Fitting an antibody to a helical site on a DUF3263 protein

A helical site on the target, a DUF3263 domain-containing protein, sets nonpolar side chains beside arginines and glutamates. The binder, an antibody Fv, must cover this mixed surface while compensating any charges it pulls out of water. All structures and binding outcomes here are computed, and none is measured.

Target sequence: MSPDILLAFEERHPGNSPAKRERIRRDLGLSDIRYYQLLNRAASSPEGIAAHPFTARRVRERAATQTRARVMRIGA

Starting design: VH: QVQLQQSGAELARPGASVKLSCKATGYTFTNYLIQWVKQRPGQGMEWIGAIVAYNGQTRYTQKFKGKATLTADKSSSTAFMQLRSLASEDSAVYYCARADIYNMLFDFDYWGQGTTLTVSS VL: QAVVTQESALTTSPGETVTLTCRSSTGAVTTSNYANWVQEKPDHLFTGLIGGTSNRLPGVPARFSGSLIGDKAALTITGAQTEDEAIYFCALDYNDVWVFGGGTKLTVL

Folding the sequences together gives this model.
């Protein structure tokens, strides 16, 4: 699945609704977990960033916020 | 050496259109965004919009939708801004600036020298 | 639309530490606003200094640093020099739309 396709899909379908999860399964043939794994990789890839720099930034920001929250809870 | 060379001063009449240019050298043009900024005395700095050199995707501040059109020519490594329906409030200095989309840390790292637009009746 | 507010003017002396601030009308400035700091010197010479809140552009002197202080973005010049006399703008990102502050004129006497 190319970075361009994944980031374009995320740009068209922001958020995390049941309707989006169904589109991911139906249109991309991916599980939710696999979709977000590939999306996070695409957002850091040269091809993905060049084609979708705005969406890629928001995906990376979301991932960084989730990682930071987990580290803070463990260190507490 | 990164350089953004902007087109020369423009004098226009109300109602006309103008097309400003920003030629990039010293880096791979398609790997970056070009930002456009308006500076007027008393209005400070206004962000107009940005264009993705790779594929022409754009973003605009609401105020400039319908006023400004951003384009890019990959073969000449040049970004353009067209301003239409010119009025006195469009008189300003217009800058282009580069955003480093790979690091996503520097959204205004290198700037052009500015293009002065004067709209007079 | 958000309004970004900076001090209109600040005065410092060579060797002093000075901090410029950047306030958002919508609430606290966070790392999601990707604060950028830009220096304007005479004859419209603009230079990027800081991006992503705290990251110094290569070639920018180490005396410049960016941070979040309370609810604001901040640019700190540790050991100001006479050549630092300039206008400093901050810019904040609001969901891919940027807003600039009004600029701070820094005088170094």
């Amino acid at each position: 699945m190319s970075p361009d396709i994944l980031l374009a899909f995320e740009e068209r379908h922001p958020g995390n609704s049941p309707a989006k999860r169904e589109r991911i399964r139906r249109d991309l043939g991916l599980s939710d977990i696999r979709y977000y794994q590939l999306l996070n990789r695409a957002a850091s890839s040269p091809e993905g960033i060049a084609a979708h720099p705005f969406t890629a930034r928001r995906v990376r920001e979301r991932a960084a916020t989730q990682t930071r929250a987990r580290v803070m809870r463990i260190g507490a | 050496q990164v350089q953004l060379q902007q087109s020369g001063a423009e004098l226009a009449r109300p109602g006309a259109s103008v097309k400003l240019s920003c030629k990039a050298t010293g880096y791979t043009f398609t790997n970056y965004l070009i930002q456009w900024v308006k500076q007027r005395p008393g209005q400070g700095m206004e962000w107009i919009g940005a264009i993705v050199a790779y594929n022409g995707q754009t973003r605009y501040t609401q105020k400039f939708k319908g006023k400004a059109t951003l384009t890019a020519d990959k073969s000449s490594s040049t970004a353009f801004m067209q301003l239409r329906s010119l009025a006195s409030e469009d008189s300003a200095v217009y800058y282009c600036a580069r955003a480093d989309i790979y690091n996503m840390l520097f959204d205004f790292d290198y700037w052009g020298q500015g293009t002065t637009l004067t709209v007079s009746s | 639309q958000a309004v970004v507010t900076q001090e209109s003017a600040l005065t410092t002396s060579p060797g002093e530490t000075v901090t410029l601030t950047c306030r958002s009308s919508t609430g606290a400035v966070t790392t999601s606003n990707y604060a950028n700091w830009v220096q304007e010197k005479p004859d419209h010479l603009f230079t990027g200094l800081i991006g992503g809140t705290s990251n110094r552009l290569p070639g920018v002197p180490a005396r410049f640093s960016g941070s979040l202080i309370g609810d604001k973005a901040a640019l700190t010049i540790t050991g100001a020099q006479t050549e630092d006399e300039a206008i400093y703008f901050c810019a904040l990102d609001y969901n891919d739309v940027w807003v600039f502050g009004g600029g701070t004129k820094l005088t170094v006497l």

H: and L: mark the binder's heavy and light chains, and unprefixed residues are the target's. Numbering runs sequentially along each chain. Each variant is made from and compared with the working design, the best so far.

Problem. Good or bad for binding: glutamine in place of L:Asn95, a CDR-L3 residue that grazes Arg58?

Solution. Neither, by prediction. The longer amide finds no lasting contact, which suggests a peripheral position. L:Asn95 stays.

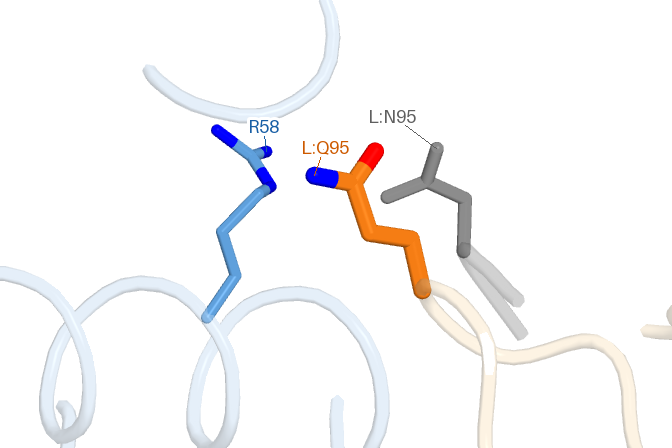
Glutamine (orange) in place of L:Asn95 (gray), with the target's Arg58 (blue). Each close-up shows one of several predicted models, with close polar atoms joined by dashes; some don't hold up in repeat predictions, and the text doesn't count them.

Problem. Consider methionine in place of H:Leu33 in CDR-H1, plus leucine in place of H:Met104 in CDR-H3. H:Leu33 rests against Phe54, while H:Met104 lies along Arg57 and Arg60 and makes a backbone hydrogen bond to Arg57. Worth it?

Solution. Probably not; binding is predicted to fall. No reliable bound arrangement emerges, and the pair is dropped. Exchanging branched and unbranched side chains may spoil the fit, but neither substitution can be blamed alone.

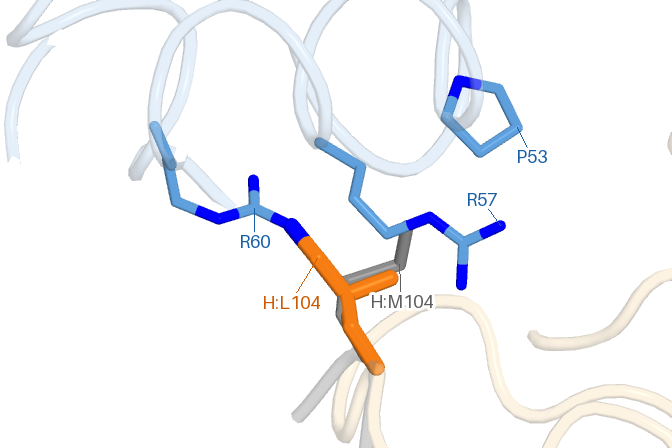
Leucine in place of H:Met104, with the target's Pro53, Arg57 and Arg60.

Problem. L:Asp96 in CDR-L3 touches Phe54 and forms a salt bridge with Arg58. Say whether glutamate in its place raises binding.

Solution. It doesn't; it lowers predicted binding, so aspartate stays. The modelled complex is too uncertain to give new contacts. Since the charge is unchanged, the extra length is the likely difficulty in this setting.

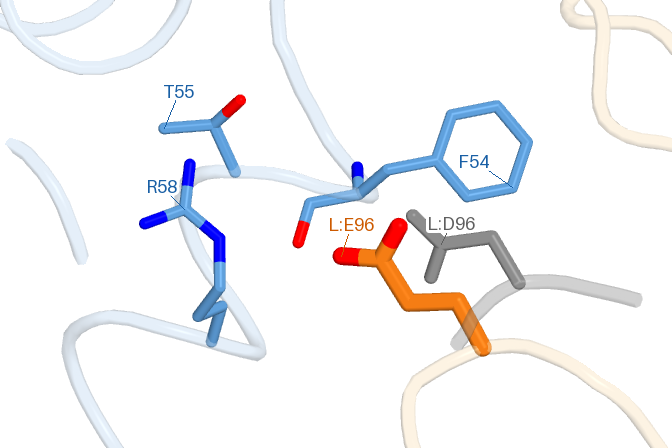
Glutamate in place of L:Asp96, with the target's Phe54, Thr55 and Arg58.

Problem. Does the variant with glutamine in place of L:Asp96, the same partner of Phe54 and Arg58, show enhanced affinity over the working design?

Solution. No, computed affinity is diminished, and the variant is set aside. Its placement on the target is unclear. Glutamine is longer and cannot form a salt bridge, and either difference could matter with the surrounding loops as they stand.

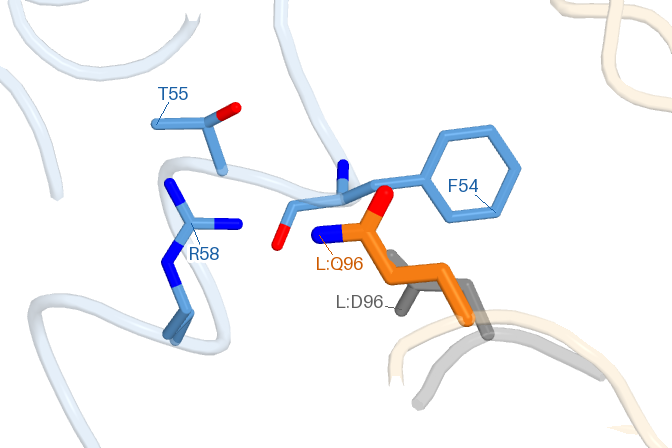
Glutamine in place of L:Asp96, with the target's Phe54, Thr55 and Arg58.

Problem. How does phenylalanine in place of L:Asn95, at the fringe of Arg58, change affinity for the target?

Solution. It probably leaves it unchanged, as modelled, so asparagine remains. The ring also just brushes Arg58, again suggesting a position with little influence.

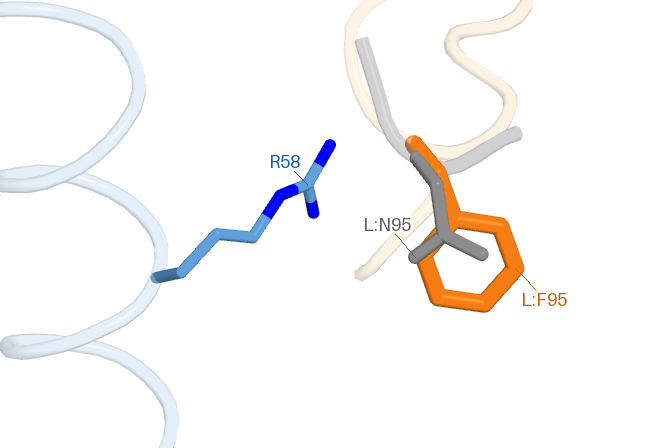
Phenylalanine in place of L:Asn95, with the target's Arg58.

Problem. H:Arg59 in CDR-H2 forms a salt bridge with Glu11 and leans on Phe54. What is your verdict on serine in its place: a help, a hindrance or neither?

Solution. A predicted hindrance, so arginine stays. No dependable complex results, but serine is neutral and probably too short to reach either partner.

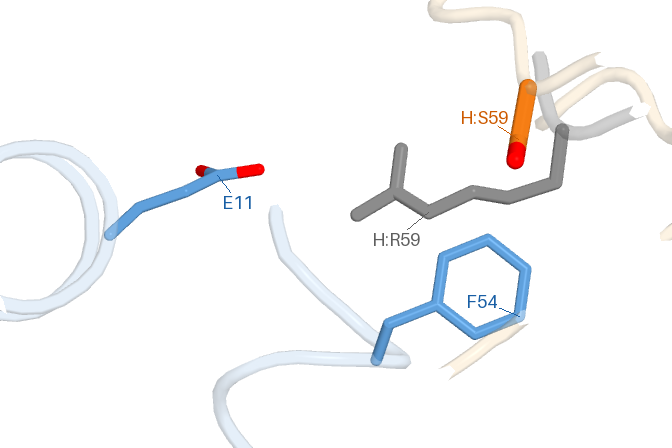
Serine in place of H:Arg59, with the target's Glu11 and Phe54.

Problem. Good or bad for binding: lysine in place of H:Tyr102, a CDR-H3 residue that sits against Pro46 and hydrogen-bonds to its backbone?

Solution. Good, by prediction, and H:Lys102 joins the working design. The lysine holds no consistent contact with the target, so the contacts do not explain the gain.

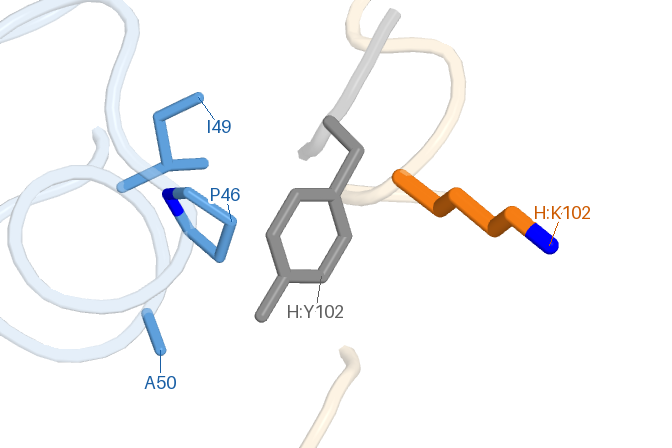
Lysine in place of H:Tyr102, with the target's Pro46, Ile49 and Ala50.

Problem. Consider tryptophan in place of H:Asp100 in CDR-H3, plus glutamate in place of L:Asp93 in CDR-L3. H:Asp100 has no regular target partner, whereas L:Asp93 forms salt bridges with Arg57 and Arg58. Worth it?

Solution. Not for binding; no change is expected, and neither is kept. Tryptophan finds no partner, glutamate preserves the salt bridges, and H:Tyr54 loses touch with Ala50. Charge may matter more than length at L:93, though the substitutions could mask each other.

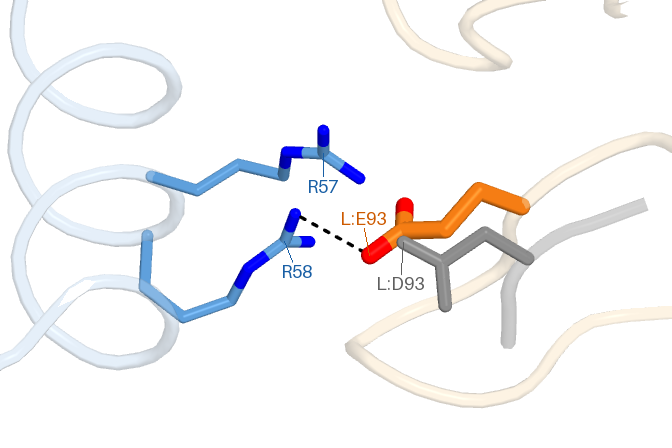
Glutamate in place of L:Asp93, with the target's Arg57 and Arg58.

Problem. H:Leu33 and L:Asp96 both touch Phe54, and the aspartate pairs with Arg58. Say whether isoleucine in place of H:Leu33, with glutamate in place of L:Asp96, raises binding.

Solution. It doesn't; predicted binding drops, and the working design stands. Isoleucine meets Pro53 instead of Phe54. Glutamate keeps the aspartate's contacts, but L:Asp93 loses its salt bridge to Arg58. The longer acid may disturb its neighbour, consistent with its earlier loss alone, though isoleucine could contribute.

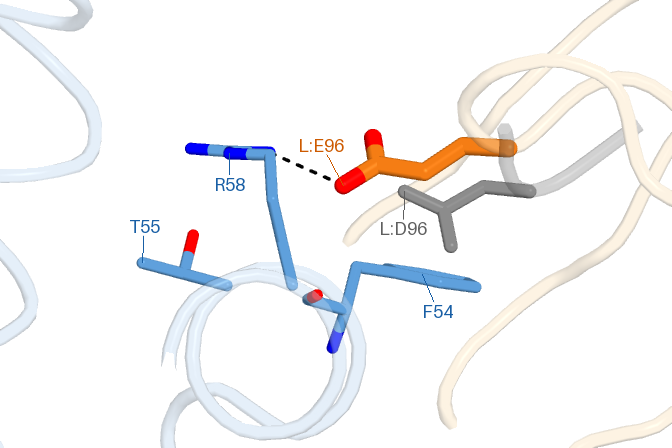
Glutamate in place of L:Asp96, with the target's Phe54, Thr55 and Arg58.

Problem. L:Tyr34 in CDR-L1 now lies against Arg57 and Glu61 and hydrogen-bonds to the latter. Does the variant with leucine in its place show enhanced affinity over the working design?

Solution. No, predicted affinity is greatly diminished, so tyrosine stays. The variant cannot be placed with confidence. Leucine offers neither a flat ring for the arginine nor a hydroxyl for the glutamate, which plausibly explains the loss.

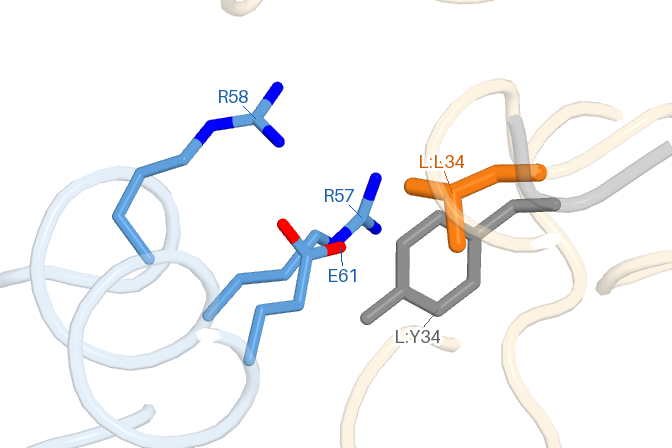
Leucine in place of L:Tyr34, with the target's Arg57, Arg58 and Glu61.

Problem. H:Leu105 in CDR-H3 has no stable target contact, while L:Asp96 still engages Phe54 and Arg58. How does arginine in place of H:Leu105, with glycine in place of L:Asp96, change affinity?

Solution. It probably raises it, as computed, and both enter the working design. Each new residue only skims Arg57. Elsewhere, H:Phe106 settles onto Pro53 and Phe54, and H:Met104 reaches Ala56. Salt bridges disappear between H:Arg59 and Glu11, H:Asp107 and Arg57, and L:Asp93 and Arg58. Closer nonpolar packing by CDR-H3 seems to outweigh those losses, but neither substitution can take sole credit.

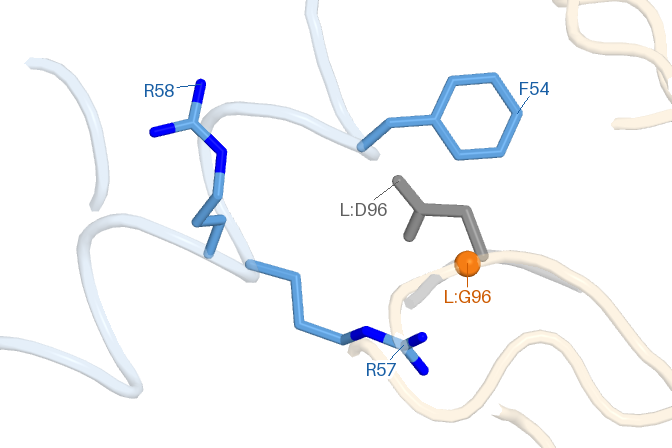
Glycine in place of L:Asp96, with the target's Phe54, Arg57 and Arg58.

Problem. H:Met104 now touches Ile49, Pro53, Ala56, Arg57 and Arg60. What is your verdict on phenylalanine in its place: a help, a hindrance or neither?

Solution. Neither, really, for predicted binding, so methionine remains. The ring gives up Pro53 but keeps the other contacts, and the backbone hydrogen bond to Arg57 persists. Either large nonpolar side chain apparently covers this patch.

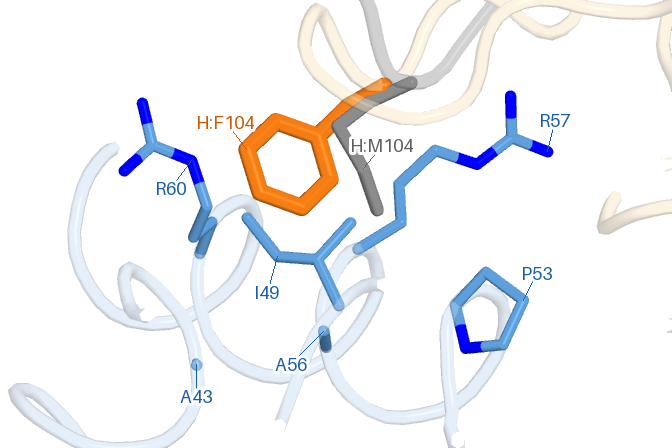
Phenylalanine in place of H:Met104, with target residues including Ile49, Pro53, Ala56, Arg57 and Arg60.

Problem. Good or bad for binding: tyrosine in place of H:Phe106, the CDR-H3 ring nestled against Pro53, Phe54 and Arg57?

Solution. Very bad, by prediction, so phenylalanine stays. Tyrosine hydrogen-bonds to the Pro53 backbone and still touches Arg57, but its packing against Pro53 and Phe54 is gone. H:Met104 also loses Pro53, Ala56 and its hydrogen bond to Arg57. Accommodating the hydroxyl probably displaces a snugly fitted loop.

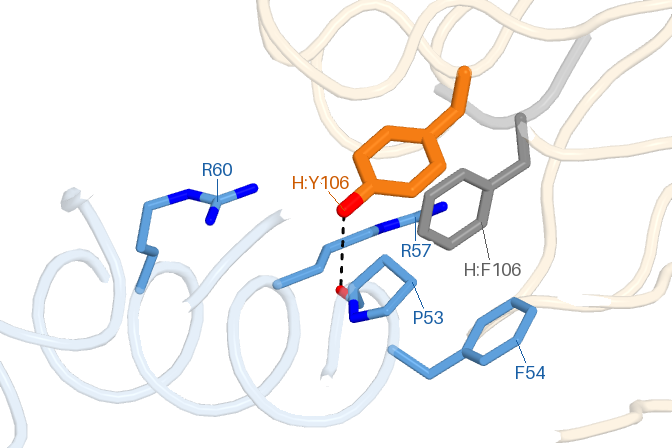
Tyrosine in place of H:Phe106, with the target's Pro53, Phe54, Arg57 and Arg60.

Problem. Consider glutamine in place of L:Gly96, which scarcely reaches Arg57. Worth it?

Solution. Probably, yes. A gain in binding is predicted, and L:Gln96 is carried forward. It rests on Phe54 and hydrogen-bonds to that residue's backbone. Glutamine loses to aspartate in the starting design, but here it replaces glycine in a rearranged interface, so it likely adds contact with no salt bridge to forfeit.

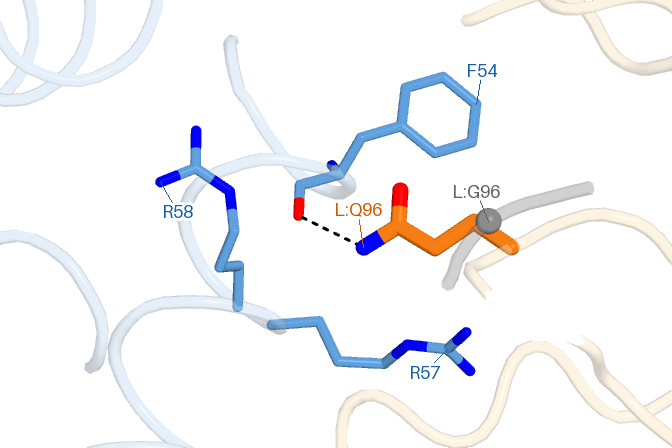
Glutamine in place of L:Gly96, with the target's Phe54, Arg57 and Arg58.

Problem. In CDR-H3, H:Ile101 presses against Ile49 and Pro53, and H:Lys102 now grazes Ile49 and Arg60. Say whether threonine in place of H:Ile101, with glutamate in place of H:Lys102, raises binding.

Solution. It doesn't; predicted binding is flat, and neither is adopted. Threonine only brushes Ile49 and Pro53, as glutamate does Arg60. Unless opposing effects cancel, neither full packing at H:101 nor positive charge at H:102 seems essential.

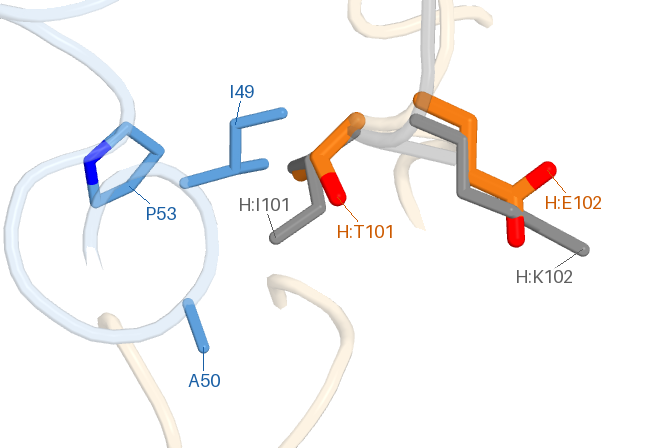
Threonine in place of H:Ile101 and glutamate in place of H:Lys102, with the target's Ile49, Ala50 and Pro53.

The best design overall has lysine in place of H:Tyr102, arginine in place of H:Leu105 and glutamine in place of L:Asp96. It is predicted to bind far better than the start, with moderate confidence in the modelled interface.

Final design: VH: QVQLQQSGAELARPGASVKLSCKATGYTFTNYLIQWVKQRPGQGMEWIGAIVAYNGQTRYTQKFKGKATLTADKSSSTAFMQLRSLASEDSAVYYCARADIKNMRFDFDYWGQGTTLTVSS VL: QAVVTQESALTTSPGETVTLTCRSSTGAVTTSNYANWVQEKPDHLFTGLIGGTSNRLPGVPARFSGSLIGDKAALTITGAQTEDEAIYFCALDYNQVWVFGGGTKLTVL

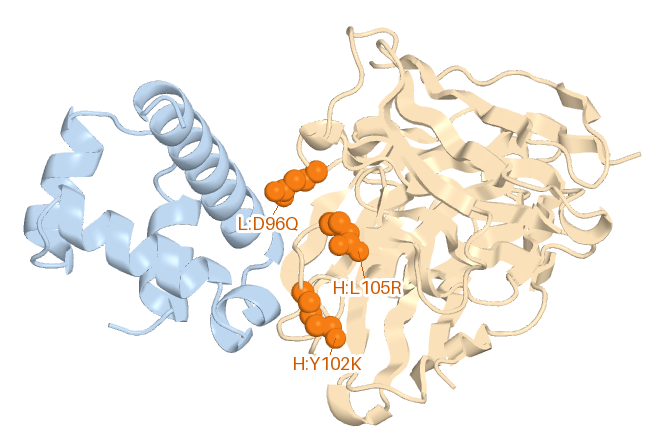
The final complex, with the target pale blue, the binder pale orange and side chains that differ from the start as orange spheres.

The predictions favor close nonpolar coverage of the target's Pro53 and Phe54 and their neighbours, supplied by H:Leu33, H:Val52, H:Phe106 and methionine or phenylalanine at H:104. Around that core they favor tyrosine at L:34 for Arg57 and Glu61, an acid at L:93 for Arg57, and the long arginine at H:59 beside Phe54. With H:Arg105 present, glutamine at L:96 suits Phe54 and its backbone. Lysine is preferred to tyrosine at H:102 for unclear reasons, while L:95 tolerates change.

The changes to avoid are adding a hydroxyl at H:106, trading the L:34 ring for leucine, shortening H:59 to serine and lengthening aspartate to glutamate at L:96. On this target, the predictions appear to reward a well-packed core more than the preservation of every salt bridge.